Engineer: The target is the bacterial epoxyqueuosine reductase QueH: MRILLHICCGVCAASVVERLRQEGYEVTGFFFNPNIHPSQEYERRLEVARQVAKRLNFPLKVGPYRPKEWLKETLPLRNEPEGGERCRVCFRLRLAETYHKLFELGGEVFTTTLTVSPHKSAQVINQIGREIGGERFLERDFKKRDGFKRSIELAKSWGLYRQDYCGCIYSLKERRKRSERRKEGM

The starting design is a 65-residue minibinder: NRLRERVDRLVDEAFEAEIEAFERLLATVLLGDEDPAFQRADRDYDRALRRHAAARALRARVYSQ

Co-folded model of the target and the binder:
Amino acid sequence: MRILLHICCGVCAASVVERLRQEGYEVTGFFFNPNIHPSQEYERRLEVARQVAKRLNFPLKVGPYRPKEWLKETLPLRNEPEGGERCRVCFRLRLAETYHKLFELGGEVFTTTLTVSPHKSAQVINQIGREIGGERFLERDFKKRDGFKRSIELAKSWGLYRQDYCGCIYSLKERRKRSERRKEGM
Amino acid sequence: NRLRERVDRLVDEAFEAEIEAFERLLATVLLGDEDPAFQRADRDYDRALRRHAAARALRARVYSQ
Repeated sequence: MRILLHICCGVCAASVVERLRQEGYEVTGFFFNPNIHPSQEYERRLEVARQVAKRLNFPLKVGPYRPKEWLKETLPLRNEPEGGERCRVCFRLRLAETYHKLFELGGEVFTTTLTVSPHKSAQVINQIGREIGGERFLERDFKKRDGFKRSIELAKSWGLYRQDYCGCIYSLKERRKRSERRKEGM
Repeated sequence: NRLRERVDRLVDEAFEAEIEAFERLLATVLLGDEDPAFQRADRDYDRALRRHAAARALRARVYSQ
């Protein structure tokens, strides 16, 4: 069965592709992440995804960047806490585009690497995926069986760049506040 | 290497300029697509994107020597 895998980051994809192949899926990756700011970070994460796709020998398709569209959709929720309603809209934008491209890119079902992250609720992500794609969305929690740990181990062995914030401008601001506090000697 | 240091600063400045331009775009997006403040912020953001990409391309050329 052919599966379209939404890739939020290449490091996360490493363990997920291994898992999906063990389950018998033929994987095509889809990188669509309008949430990553600024453009330098987007290019770095895309390059990591390409390196993982090459090492694991799966096709990688790249969607449009579209940061302005992300901004317009998320702005009414700019004051929401991290992991709240703004992040739910962010997940929905990425999963909706993955479903929109599903048949064009040769997939029968789709899923996402978003559930690898220890900071993201698999229940919330899977609910959104089910709402968008119904039976076409493969519900998984890729954190299970040390999925995040496995992806980090592979990234280290391959010398891959590892991100230190979710990707969006709001997460970047929060990371910068933490960095400034450390330099000042908290 | 002084040339590498200069291009690294150029990229850092372009990185900060892109963030600032994106934040100005954020501040004007609810005014609507026809509003002159939004239209200027939109053009400034596109310019900041190109500036940052050009700076990164220059850095890549300098480091590939």

Where do they meet?

Analyst: The binder's first helix lies across target P38, L71, L75, I169 and L172, a nonpolar surface bordered by K72, K173 and R176. Both binder helices also reach target S39, Q40 and K68. All structures here are models, and every effect on binding comes from a calculation rather than an experiment.

Engineer: What does the first replacement, D46P, do?

Analyst: It is predicted to diminish binding. Binder D46, in the second helix, forms a salt bridge with target K68. Proline removes the charge and may distort the helix, though the variant cannot be placed reliably. The start remains the reference, meaning the best design so far.

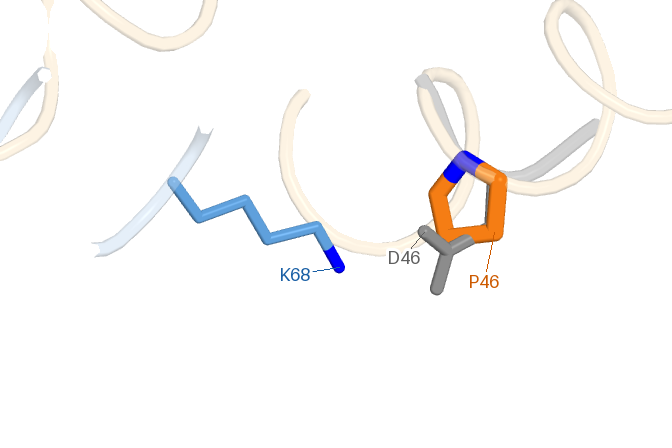
D46P overlaid on the earlier pose near target K68, with the old side chain gray, the new orange and target residues blue. Dashes in these pictures mark polar contacts in a single prediction; the text follows the consensus of the predictions, so the two can differ.

Engineer: And E23D, in the first helix?

Analyst: Predicted binding diminishes. Binder E23 rests against target K173 and pairs with its charge. Aspartate is one carbon shorter and may not reach as well, but its pose is uncertain.

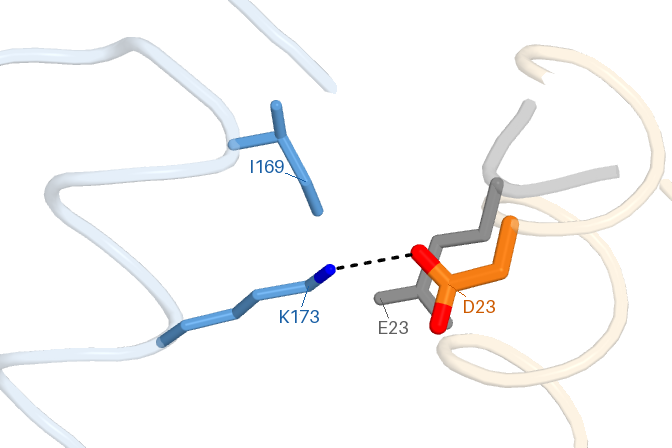
E23D beside target I169 and K173.

Engineer: What about E34D, in the binder's loop?

Analyst: This is predicted to boost binding greatly, and it becomes the reference. Neither side chain keeps a steady contact with the target, so the contacts don't explain the gain. An effect on loop shape is one possibility.

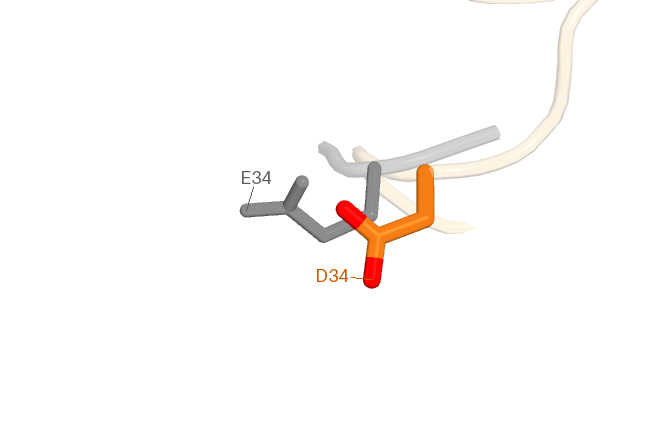
E34D, with no target residue close enough to draw.

Engineer: How does L25W fare?

Analyst: It is predicted to diminish binding sharply. Binder L25 sits against target K68 and L71. Tryptophan keeps both and adds K72, but along the same helix, F15 loses target Q40, F22 loses P67 and L26 loses L71. The bulky ring probably displaces its neighbours from the surface.

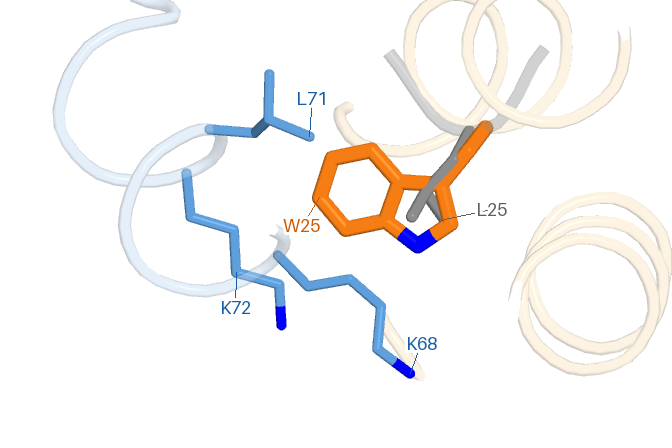
L25W among target K68, L71 and K72.

Engineer: What happens with I19F?

Analyst: Modelled binding diminishes greatly. In the reference, binder I19 fits against target P38 and L172. Phenylalanine yields no dependable pose, so I can only infer that its ring is too large for that space.

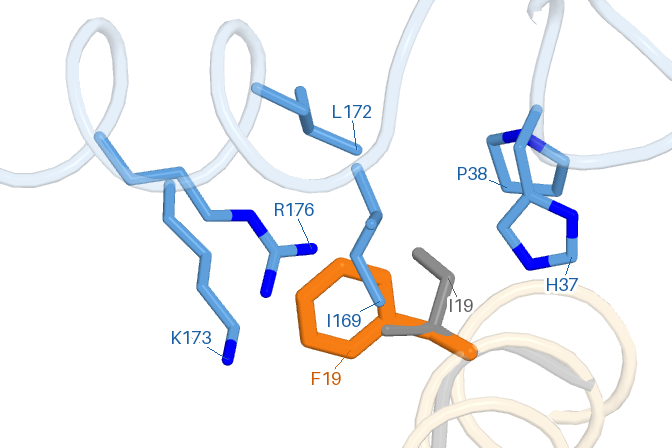
I19F with target residues including P38, I169 and L172.

Engineer: And D42E, in the second helix?

Analyst: Binding is expected to diminish steeply. Binder D42 makes a salt bridge with target K68, and the variant has no clear placement. Since the charge is unchanged, side-chain length appears to matter.

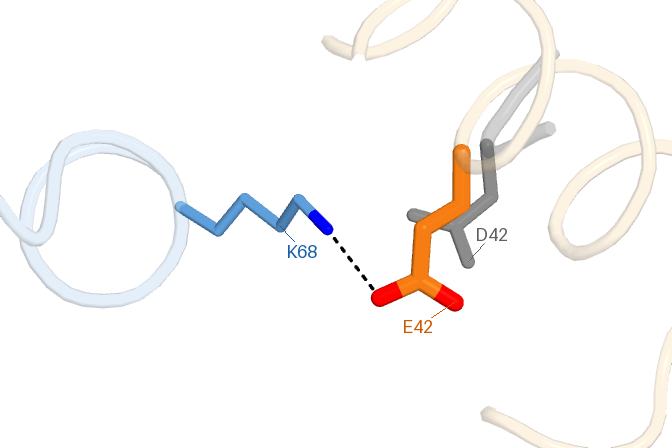
D42E near target K68.

Engineer: What does the round with F15Y show?

Analyst: A large predicted boost in binding, so Y15 joins D34 in the reference. Tyrosine lies against target P38 and Q40 just as phenylalanine does. Its hydroxyl may suit this partly polar edge of the site, but no new hydrogen bond appears to account for the gain.

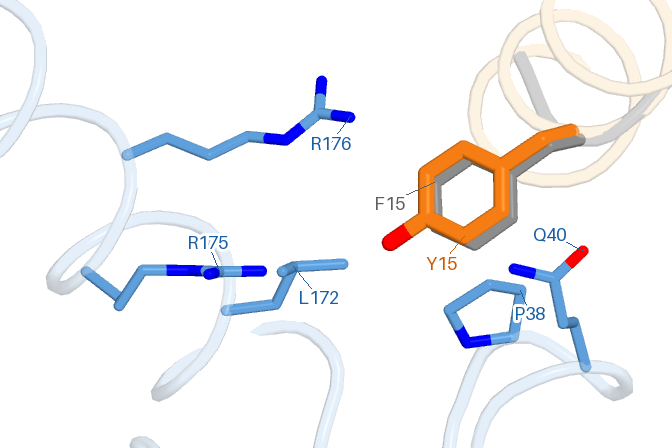
F15Y with target P38, Q40, L172, R175 and R176.

Engineer: How about L26G?

Analyst: Predicted binding is essentially unchanged, and the reference keeps leucine. Binder L26 covers target L71, L75 and Y170, whereas glycine only grazes the two leucines. That packing apparently contributes less than its extent suggests.

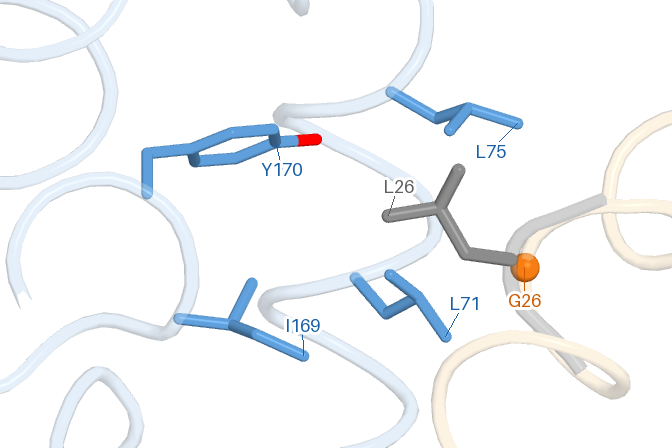
L26G facing target L71, L75, I169 and Y170.

Engineer: What follows from R56Q?

Analyst: It is predicted to diminish binding. From the second helix, binder R56 hydrogen-bonds to target S39 and leans on Q40. Glutamine retains only the Q40 contact, so the missing hydrogen bond is a likely cost.

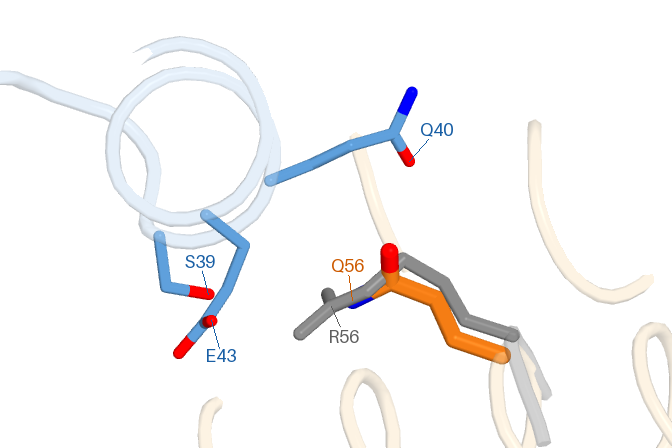
R56Q beside target S39, Q40 and E43.

Engineer: And E16S?

Analyst: Computed binding diminishes. Binder E16 forms a salt bridge with target R176, while the short, neutral serine finds no lasting partner. Binder E23 also slips off target I169. The charge pair seems worth keeping.

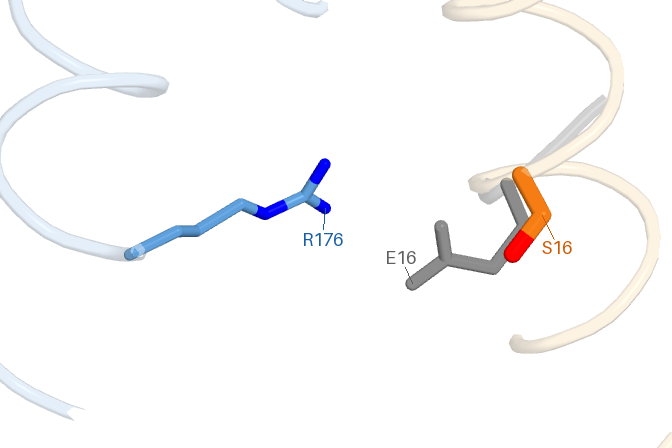
E16S near target R176.

Engineer: Back at position 26, what does L26V do?

Analyst: It leaves predicted binding about level, so the reference stands. Valine touches target L71 but gives up L75 and Y170, and binder E23 loses target I169. Together with glycine, this suggests that the position tolerates smaller residues.

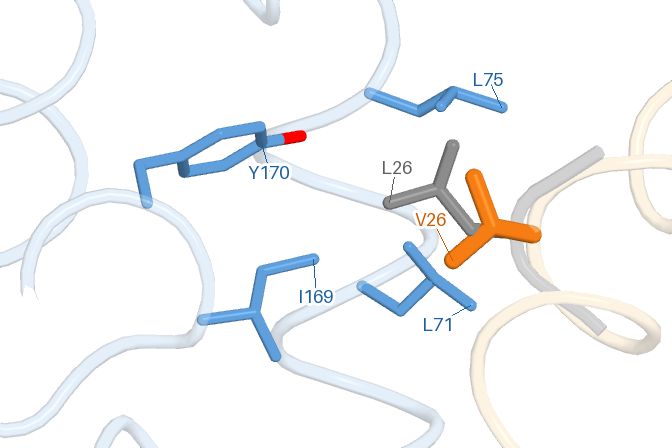
L26V facing target L71, L75, I169 and Y170.

Engineer: What is the result for D46A?

Analyst: Binding is predicted to diminish greatly. Alanine gives up the salt bridge to target K68. The losses also spread: binder Y45 leaves K68, Y15 leaves target Q40, and R56 no longer bonds to target S39. Alanine suits helices, so the missing carboxylate is the likelier cause, perhaps because it helps seat the whole binder.

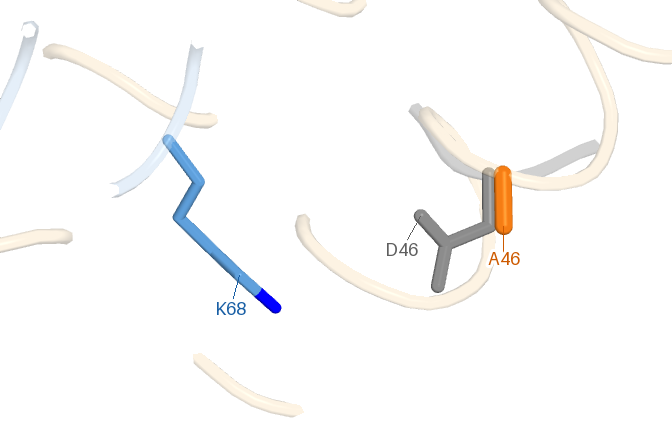
D46A near target K68.

Engineer: How does R56W compare with the reference?

Analyst: It diminishes modelled binding substantially. Tryptophan contacts target Q40 and R44 but, like glutamine, lacks the bond to S39. Binder I19 gains target I169 and H52 gains P38, while binder Y15, F22 and E23 lose Q40, P67 and I169, respectively. The interface seems to shift around the ring, and the new packing does not compensate.

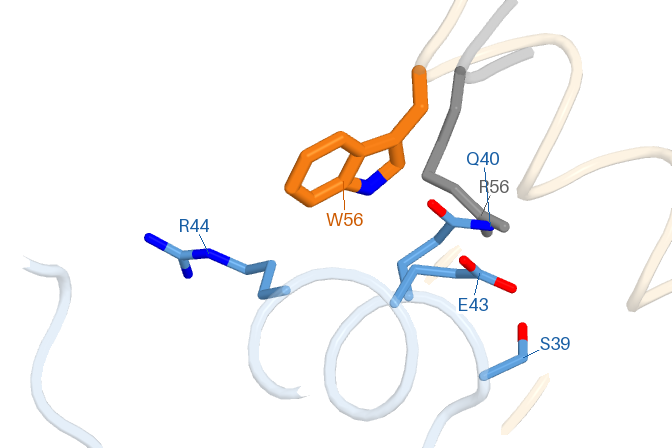
R56W with target S39, Q40, E43 and R44.

Engineer: What about E18D, in the first helix?

Analyst: This replacement is predicted to diminish binding sharply. Binder E18 lies against target P38 and S39 and hydrogen-bonds to both the backbone and side chain of S39. Aspartate keeps those bonds and the P38 contact, but no longer packs against S39, and binder Y15 loses target Q40. Making the same bonds with a shorter side chain may pull the helix out of position.

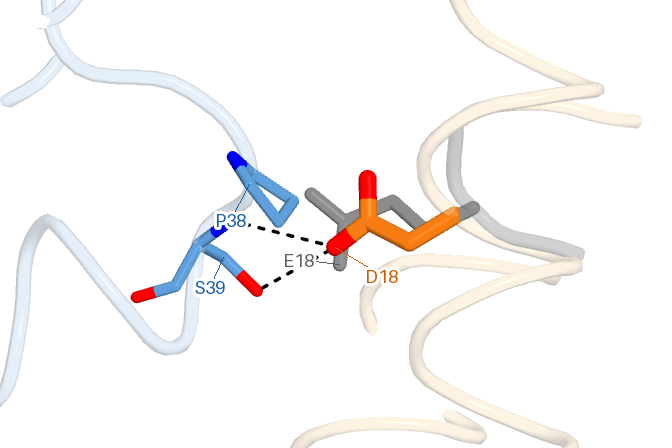
E18D beside target P38 and S39.

Engineer: And E18T?

Analyst: Expected binding diminishes greatly here too, and no trustworthy pose emerges. Threonine is short, branched and neutral, so it probably cannot reproduce glutamate's hold on target S39.

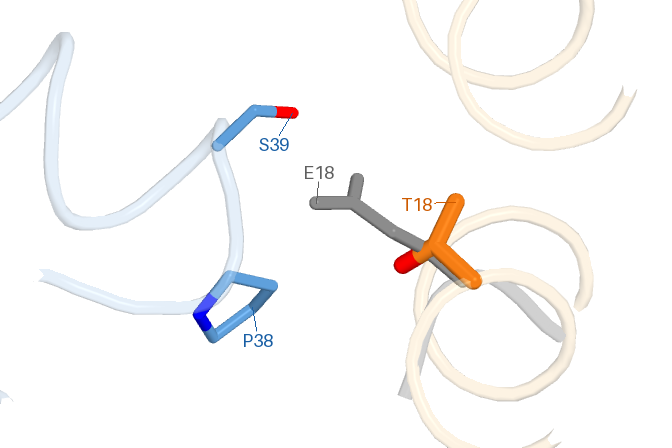
E18T overlaid on the earlier pose beside target P38 and S39.

Engineer: What does E18N give?

Analyst: Much diminished predicted binding, with the binder's placement unresolved. Asparagine can form hydrogen bonds, but lacks glutamate's length and charge. All three replacements shorten the side chain, which points to reach toward target S39 as a shared problem.

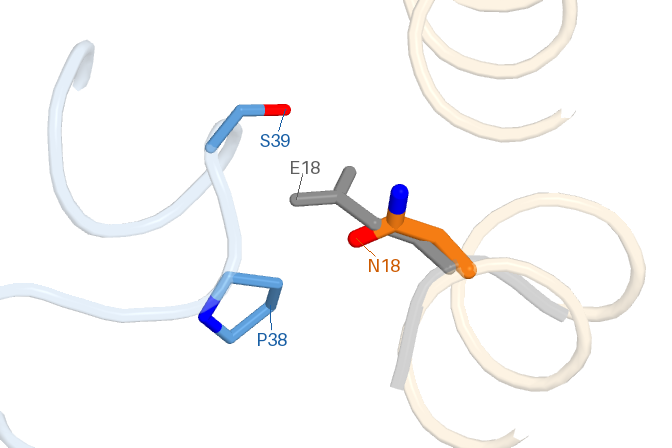
E18N overlaid on the earlier pose beside target P38 and S39.

Engineer: How does D46E turn out?

Analyst: It is predicted to diminish binding. The salt bridge with target K68 survives, but binder E23 loses target I169 and L26 loses Y170. The extra carbon may nudge the binder's position. The penalty is smaller than alanine's, consistent with charge mattering most here and length refining the fit.

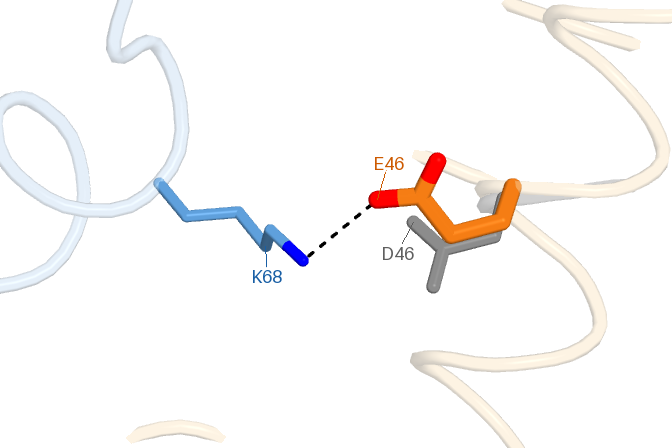
D46E near target K68.

Engineer: Which design ranks best overall?

Analyst: The one carrying E34D and F15Y, which together are predicted to boost binding greatly over the start, with a confidently modelled interface: NRLRERVDRLVDEAYEAEIEAFERLLATVLLGDDDPAFQRADRDYDRALRRHAAARALRARVYSQ

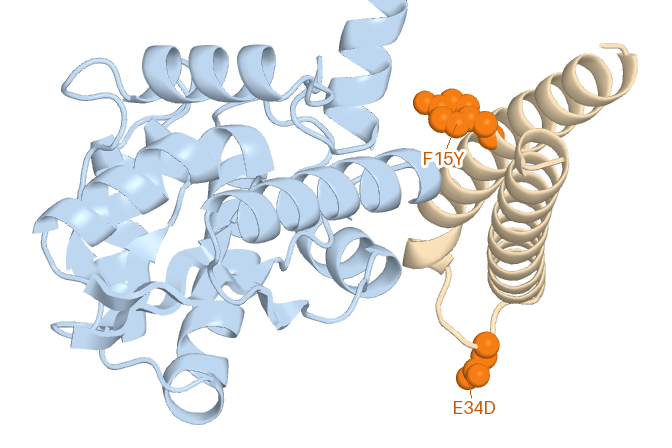
The final complex, with the target pale blue, the binder pale orange and the side chains from F15Y and E34D as orange spheres.

Engineer: So what does this target want from a binder?

Analyst: The predictions favor acidic side chains of particular lengths: glutamate at binder position 18 for target S39, at 23 for K173 and at 16 for R176, with aspartates at 42 and 46 for K68. Arginine at binder position 56 supplies another hydrogen bond to S39.

For packing, they favor binder Y15 against target P38 and Q40, and the medium-sized I19 and L25 against target L172 and L71, respectively. Binder F22 lies among target H37, P67, W70, L71 and I169, though no round tests it. Position 26 accepts smaller residues without benefit, and the loop does better with D34, for reasons the contacts leave open.

They argue against larger aromatic rings at binder positions 19, 25 and 56, and against removing the acids at 16, 18 and 46. Swapping aspartate and glutamate at 18, 23, 42 or 46 is also disfavored, since keeping the charge does not preserve predicted binding there.